The target is a UPF0033 domain-containing protein from Euryarchaeota.

Target sequence: MYADKTVNCVGSCQSPMLLIQGEMAVLERGQVMQVTADRHDLVEAVRSWADENGHTIEEEHVASGVTTLIVRKGAAPAAKAT

Starting antibody Fv, numbered sequentially along each chain: VH: QVQLQESGPGLVKPSETLSLTCTVSGFIVSDYIWHWVRQAPGKGLEWLGVITDSGMTIYNTPFTSRLTISVDTSKNQFSLKLSSVTAADTAVYYCARLSTDDSAHWGQGTLVTVSS VL: EIVLTQSPDFQSVTPKEKVTITCRASQSVLNYLHWYQQKPDQSPKLLIKHASTLESGIPSRFSGSGSGTDFTLTINSLEAEDAATYYCQQDFTTLYTFGQGTKLEIK

This is the structural model for those sequences.
């Protein structure tokens, strides 16, 4: 599975939301980041963060308690309208 | 056993640069994520910024033009420089590891007074 | 920026009573909300991580609850050594923030 950056948060992962957001910041629009996580609260946090910032989760795979997310860098964060 | 210790001048003149160093023992400084937090006398905690194990820095919005955080791997230290200081920068400065996947670690804090 | 608002700012409390401190976030932080204790002239000390997980070595009279935007720190039977200032802190976003603090004093 191709990704421009990979963040592995299976087992111990210091400051995962900081690392995920930091790695996304150095990507170009349209590039992809793979995130692997074995905690449901982190998977939920990545989904929430991606939605809030205009990123797209293009793939999600769960195997043996590990979730792999493919997150595509989007444009600027979506405005909260309507 | 992890210890963080801030060091640097306790008095800085207005318009000059505040410079502090955090010496780390028990951890290899380049393997972890490090924060600076300050607390003005009688006030709450204010997060200043972070340097990651890859050398990426993120600074709190009011400080983006004045703050530099860096790592010196040969001395196992990380540092803070805050330029163009005023009396509003008078505070106790803490270096910290704010990871919650194991435990948080804080230095003792050092008071820096900005006064002419 | 996520603003954390604590309540109350100050509370004078009799020993052995139950104390409740609240923290409200301006946006959801899920469970990425942590509680610190700071005694006079000391560094902050982590008490509760991820809303409800007690840090190792912290007395069981401390507990935390909540998720999303509304969080509570509870001290079930206040001890004299619990006189301190308490802060909530979030690390859901890259810009970490602290609440303004709640000072507890012994009556």
């Amino acid at each position: 599975m191709y990704a421009d950056k990979t963040v592995n948060c299976v087992g111990s992962c210091q400051s995962p939301m900081l690392l995920i957001q930091g790695e996304m910041a150095v990507l170009e629009r349209g590039q992809v980041m793979q995130v692997t996580a074995d905690r449901h609260d982190l998977v939920e946090a990545v989904r929430s963060w991606a939605d809030e910032n205009g990123h797209t989760i293009e793939e999600e795979h769960v195997a043996s308690g590990v979730t792999t997310l493919i997150v595509r860098k989007g444009a600027a964060p979506a405005a909260k309208a309507t | 056993q992890v210890q963080l210790q801030e060091s640097g001048p306790g008095l800085v003149k207005p318009s000059e640069t505040l410079s502090l160093t955090c010496t780390v023992s028990g951890f290899i400084v380049s393997d972890y994520i490090w924060h600076w937090v300050r607390q003005a006398p009688g006030k709450g905690l204010e997060w200043l910024g972070v340097i990651t194990d890859s050398g990426m820095t993120i600074y709190n919005t009011p400080f983006t033009s004045r703050l530099t955080i860096s790592v010196d791997t040969s001395k196992n230290q990380f540092s803070l420089k805050l330029s163009s200081v005023t009396a509003a920068d008078t505070a106790v400065y803490y270096c910290a590891r704010l990871s919650t996947d194991d435990s948080a670690h804080w230095g003792q804090g050092t008071l820096v007074t900005v006064s002419s | 920026e996520i603003v954390l608002t604590q309540s109350p700012d100050f509370q004078s409390v009799t020993p052995k009573e139950k104390v409740t401190i609240t923290c409200r976030a301006s946006q959801s932080v899920l469970n990425y909300l942590h509680w610190y204790q700071q005694k006079p002239d000391q560094s902050p000390k982590l008490l509760i991580k991820h809303a409800s997980t007690l840090e190792s070595g912290i007395p069981s009279r401390f507990s935390g609850s909540g998720s999303g935007t509304d969080f509570t720190l509870t001290i079930n039977s206040l001890e004299a050594e619990d006189a301190a200032t308490y802060y909530c802190q979030q690390d859901f976003t890259t810009l970490y923030t602290f609440g303004q603090g709640t000072k507890l004093e012994i009556k």

All structures and binding outcomes here are computed predictions, with no measurements behind them.

## Round 1: heavy 52 and 53

What happens with heavy T to Y at position 52 and heavy D to S at position 53?

Result: Predicted binding is greatly reduced. The original CDR-H2 residues only graze the target around Q14, L18 and L19, and the variant cannot be placed reliably. The bulky tyrosine may not fit, but the two swaps are not tested separately.

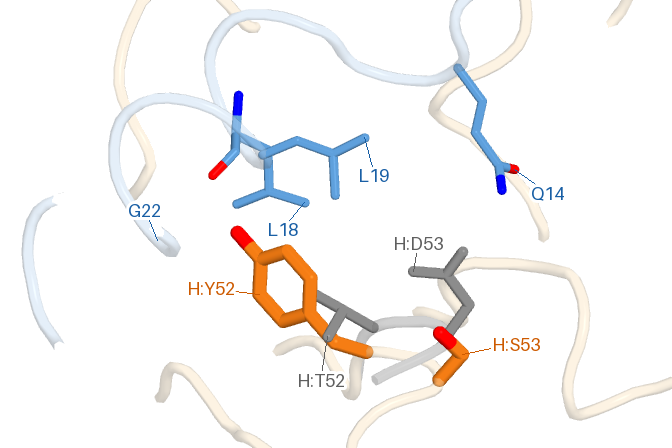
Heavy T to Y at 52 and D to S at 53, overlaid on the earlier pose, with old side chains gray, new ones orange and target Q14, L18, L19 and G22 blue. Dashes in these pictures mark polar contacts in a single prediction; the description keeps to bonds found in a majority of the models.

## Round 2: heavy 99

What does heavy S to D at position 99 do in CDR-H3?

Result: The modelled interface improves, and this becomes the parent sequence. Serine skims target Q14 and S15, whereas aspartate rests against Q14 and hydrogen-bonds to the S15 backbone, probably anchoring this target loop. Light F92 also gains contact with target W49, while heavy D101 loses its hydrogen bond to the target C13 backbone.

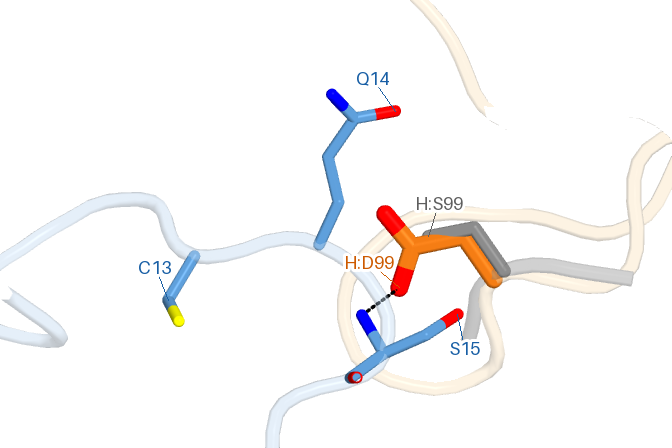
Heavy S to D at 99, beside target C13, Q14 and S15.

## Round 3: heavy 101

Does the extra length of heavy D to E at position 101 matter?

Result: Predicted binding is essentially unchanged, so the parent sequence stays. Either acid forms a salt bridge from CDR-H3 to target R39. Glutamate also reaches target P16, without evident benefit.

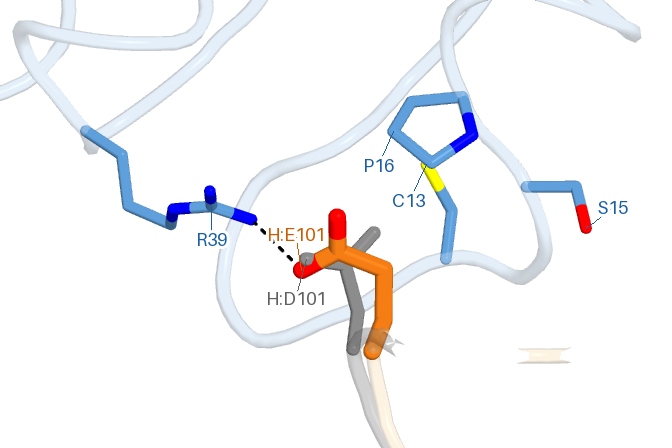
Heavy D to E at 101, with target P16 and R39.

## Round 4: heavy 31 and 56

How do heavy D to T at position 31 and heavy M to Q at position 56 fare?

Result: The variant is a poorer predicted binder. In CDR-H1, position 31 loses its backbone hydrogen bond to target Q14. In CDR-H2, glutamine only brushes target G22, where methionine sits snugly. Either loss could outweigh the contacts that heavy I58 and light Y96 gain with target L18.

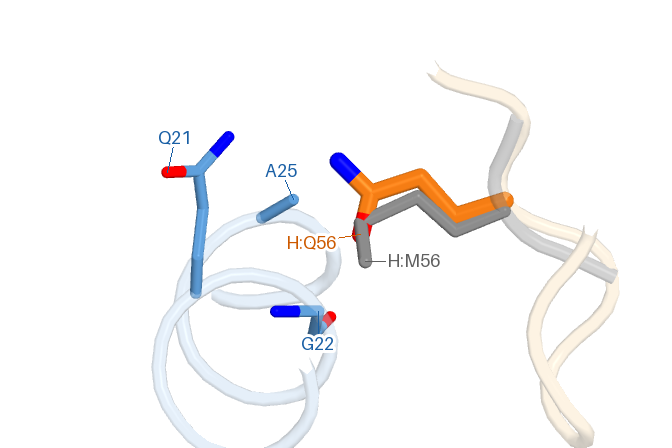
Heavy M to Q at 56 near target Q21, G22 and A25, with the old binder overlaid on the new pose.

## Round 5: heavy 97 and light 30

What follows from heavy R to K at position 97 with light L to I at position 30?

Result: The pair is predicted to stabilize the complex, and both swaps enter the parent sequence. In CDR-L1, isoleucine keeps the contact with target A45 and adds S48 on the same helix, while light N31 settles against target D41. Lysine gives up arginine's faint touch on target Q14. Closer helix packing is a plausible cause, though this round cannot divide the credit.

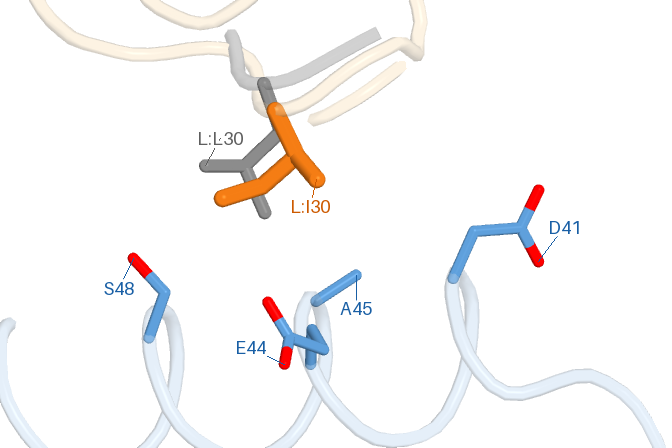
Light L to I at 30, facing target D41, E44, A45 and S48.

## Round 6: heavy 50 and 53

What about heavy V to I at position 50 plus heavy D to L at position 53?

Result: The predicted effect is strongly negative, and no dependable pose emerges. In the parent sequence, heavy V50 lies against target L18 and heavy D53 makes only glancing contact. Crowding at L18 or loss of the aspartate could be responsible, but both are guesses.

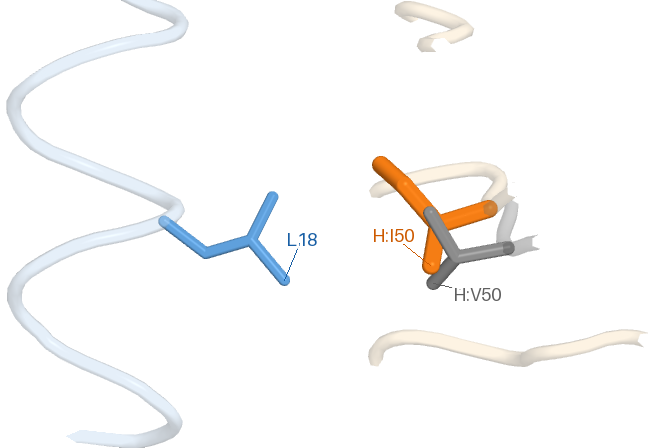
Heavy V to I at 50, next to target L18.

## Round 7: heavy 56

How does heavy M to T at position 56 affect the complex?

Result: Predicted binding is reduced. Methionine covers target G22, while threonine makes no lasting contact. Glycine leaves a shallow spot on a helix, which a short side chain probably cannot reach from here.

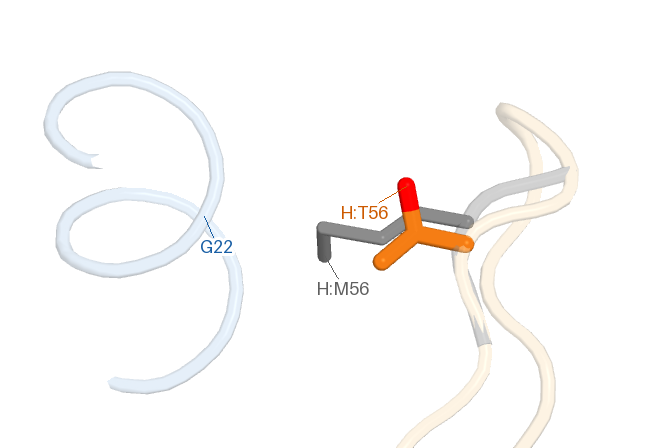
Heavy M to T at 56, with target G22.

## Round 8: heavy 33 and 99

What comes of heavy I to V at position 33 and heavy D to P at position 99?

Result: This is a far poorer predicted binder, with no trustworthy pose. In the parent sequence, heavy I33 touches target Q14, L18 and L19, and heavy D99 bonds to the target S15 backbone. Valine has less reach, and proline restricts the loop while offering no side-chain hydrogen bond, so either could contribute.

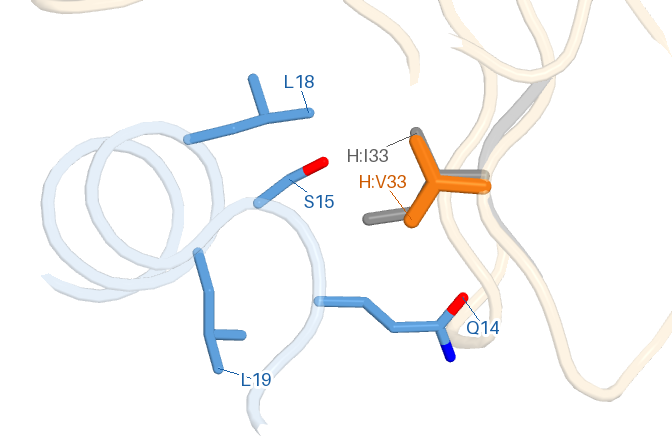
Heavy I to V at 33, among target Q14, S15, L18 and L19.

## Round 9: heavy 56 and 99, light 30 and 94

What is the joint effect of heavy M to R at position 56, heavy D to S at position 99, light I to L at position 30 and light T to S at position 94?

Result: The modelled interface deteriorates. Heavy R56 still meets target G22, but heavy S99 loses the bond to target S15. Light L30 touches target E44 in place of S48, and light S94 trades packing against target L18 and Q21 for hydrogen bonds to Q21. Undoing swaps from rounds 2 and 5 may explain the decline, though no cause is isolated.

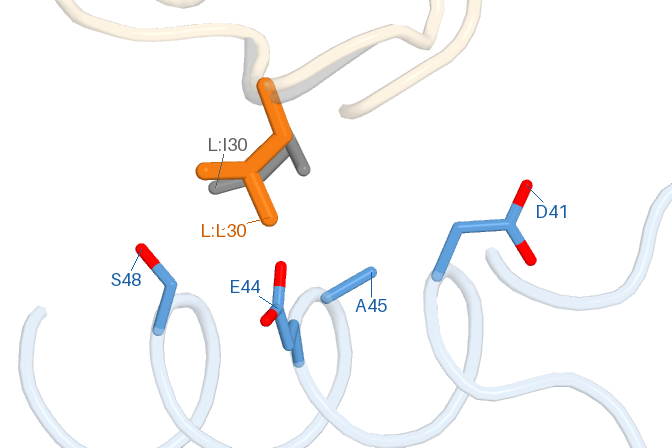
Light I to L at 30, alongside target E44, A45 and S48.

## Round 10: light 96

What does light Y to L at position 96 do in CDR-L3?

Result: Predicted binding is sharply reduced. Tyrosine only skims target S15 and L18, and leucine skims L18 alone, which hardly explains so large an effect. The ring may support its neighbours: heavy I33 loses target L18 and light N31 loses its packing against target D41, although heavy I58 picks up L18.

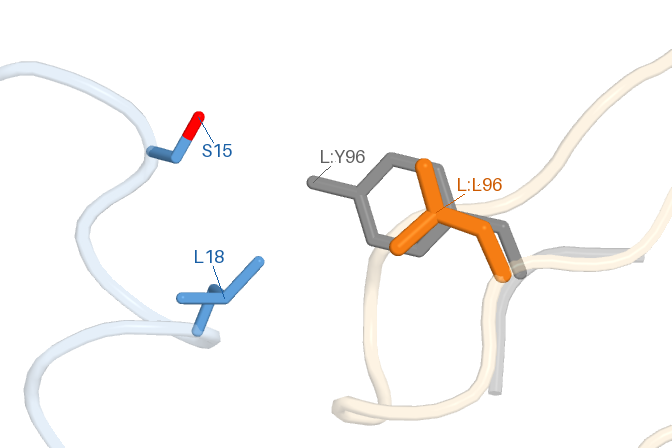
Light Y to L at 96, near target S15 and L18.

## Round 11: heavy 99

How does an aromatic ring fare, with heavy D to F at position 99?

Result: The swap is predicted to destabilize the complex. Phenylalanine merely grazes target Q14 and S15, and its ring cannot replace aspartate's hydrogen bond. The salt bridge from heavy D101 to target R39 also disappears, and new contacts nearby apparently do not compensate.

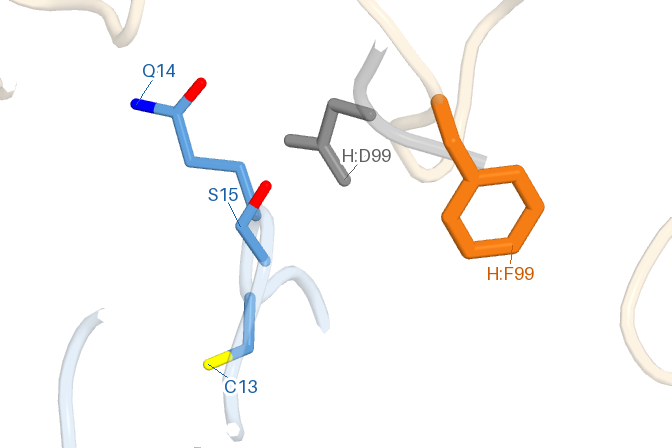
Heavy D to F at 99, beside target C13, Q14 and S15.

## Round 12: light 32

What happens when light Y to F at position 32 removes a hydroxyl from CDR-L1?

Result: Predicted binding is improved, and the swap joins the parent sequence. The ring loses a hydrogen bond to target R39, keeps target M17 and A45, and gains L42. This nonpolar patch seems to suit a fully hydrophobic ring well enough to repay the lost bond.

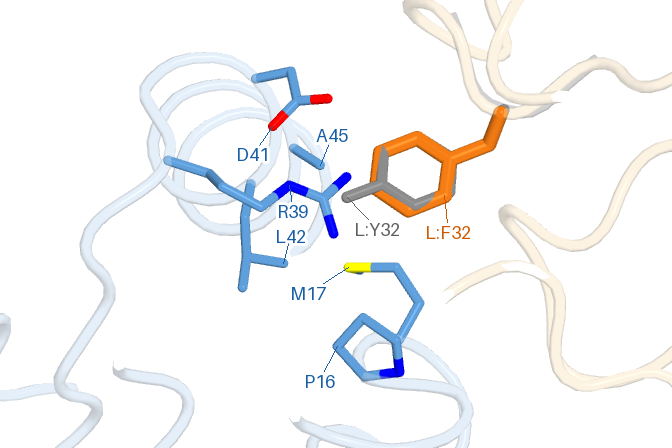
Light Y to F at 32, with target M17, R39, L42 and A45.

## Round 13: light 94

Does light T to V at position 94 make a difference?

Result: The predicted effect is about neutral, and the parent sequence keeps threonine. These similarly shaped CDR-L3 residues both lie against target L18 and Q21, suggesting that the hydroxyl is dispensable. Light F92 gains contact with target W49 to no clear advantage.

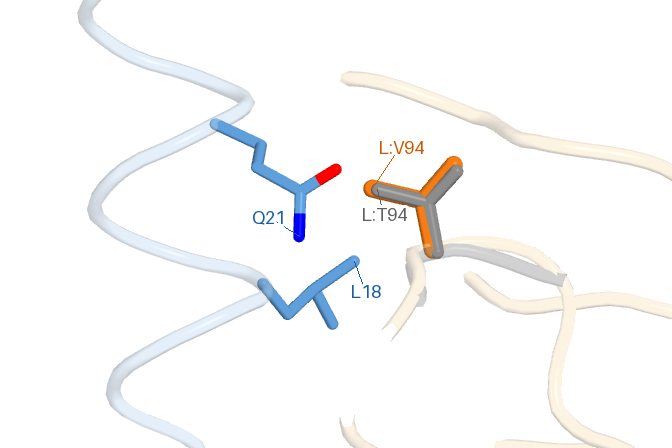
Light T to V at 94, next to target L18 and Q21.

## Round 14: heavy 99

What does reversing the charge do, with heavy D to R at position 99?

Result: The modelled interface deteriorates severely. Arginine stays against target Q14 and hydrogen-bonds to target S12, but the S15 backbone bond is gone. A long, positive hydrogen-bond donor is probably a poor match for a site suited to a compact acceptor.

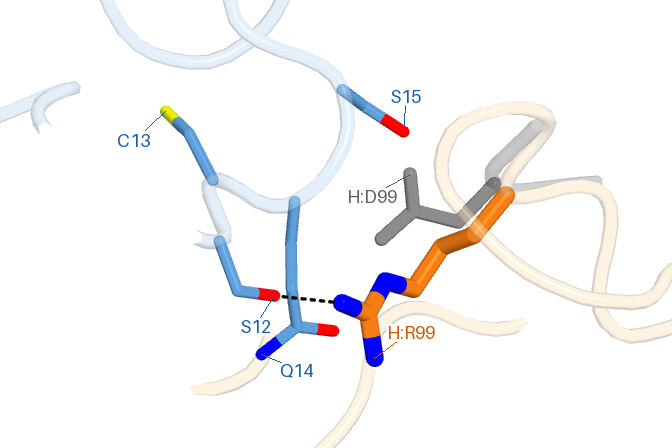
Heavy D to R at 99, along target S12, C13, Q14 and S15.

## Round 15: light 30

How does light I to L at position 30 fare by itself?

Result: The predicted effect is negative. Both isomers touch target E44 and A45 here, so the contacts do not explain the difference. The lone swap does show a modelled preference for isoleucine, supporting a role for it in round 5.

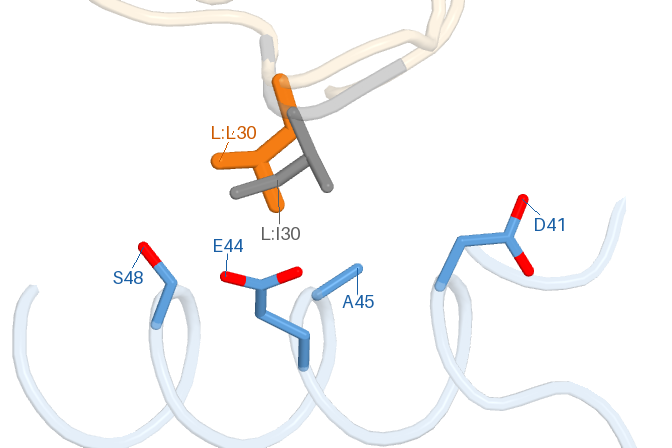
Light I to L at 30, facing target D41, E44, A45 and S48.

## Round 16: heavy 99 and 101

What if heavy D to T at position 99 and heavy D to Q at position 101 remove two charges?

Result: The variant is a poorer predicted binder. Threonine keeps target Q14 but lacks the S15 bond. Glutamine turns to target C13, giving up P16 and the R39 salt bridge. The loss of either acid could account for the decline.

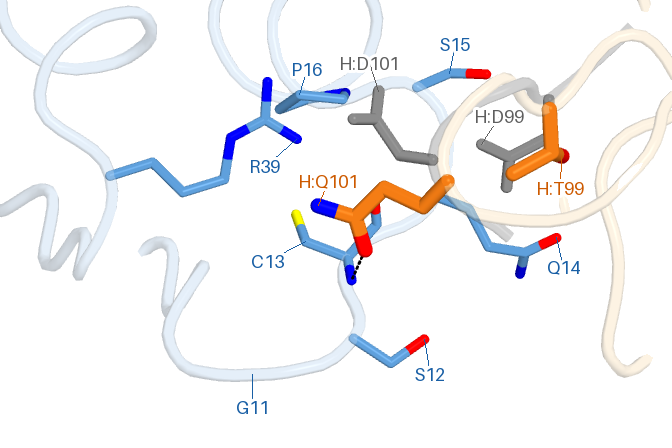
Heavy D to T at 99 and D to Q at 101, with target C13, Q14, S15, P16 and R39.

## Round 17: heavy 101 and light 93 to 95

What comes of heavy D to E at position 101 with light T to S at position 93, T to V at position 94 and L to P at position 95?

Result: Predicted binding is improved, and all four swaps are kept. Heavy E101 retains target P16 and R39. Light S93 turns a faint contact with target Q21 into a hydrogen bond, and light V94 bonds to Q21 through its backbone while staying against target L18. Light F92 gains target S48 and W49.

Light position 95 has no steady contact before or after, though proline may stiffen CDR-L3. The swaps at heavy 101 and light 94 are neutral alone in earlier rounds, which points to the other two or to the combination.

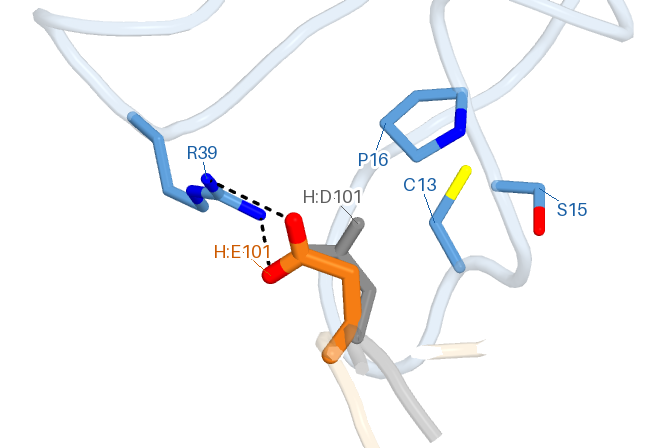
Heavy D to E at 101, near target C13, S15, P16 and R39.

## What does this target want from a binder?

Round 17 gives the best design, a far better predicted binder than the start. It carries the new residues heavy K97, D99 and E101 and light I30, F32, S93, V94 and P95.

Final sequence: VH: QVQLQESGPGLVKPSETLSLTCTVSGFIVSDYIWHWVRQAPGKGLEWLGVITDSGMTIYNTPFTSRLTISVDTSKNQFSLKLSSVTAADTAVYYCAKLDTEDSAHWGQGTLVTVSS VL: EIVLTQSPDFQSVTPKEKVTITCRASQSVINFLHWYQQKPDQSPKLLIKHASTLESGIPSRFSGSGSGTDFTLTINSLEAEDAATYYCQQDFSVPYTFGQGTKLEIK

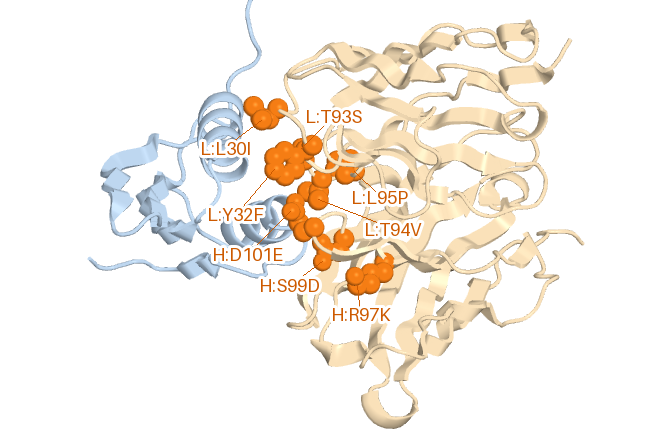
The whole final complex, with the target pale blue, the binder pale orange and side chains that differ from the start as orange spheres.

At the target's loops, the predictions favor two acids in CDR-H3. Aspartate at heavy 99 beats every alternative tried beside target Q14, although its S15 hydrogen bond is absent from the final model. Either aspartate or glutamate at heavy 101 pairs with target R39.

Along the helices, they favor closely fitted nonpolar side chains: light I30 at target E44 and A45, light F32 at target M17, L42 and A45, and the long heavy M56 over target G22. Light F92, never varied, lies against target A45, S48 and W49, while heavy I33, V50 and I58 cover the target's L18 and L19 patch. Light 94 accepts threonine or valine, and CDR-L3 supplies hydrogen bonds to target Q21.

The predictions disfavor bulky or positive residues at heavy 99, threonine at heavy 56, and leucine at light 30 or 96. They also advise caution around heavy 50 to 53, where both paired swaps remove D53 and leave no reliable pose. As light Y96 shows, a residue with little direct contact can still matter greatly to predicted binding.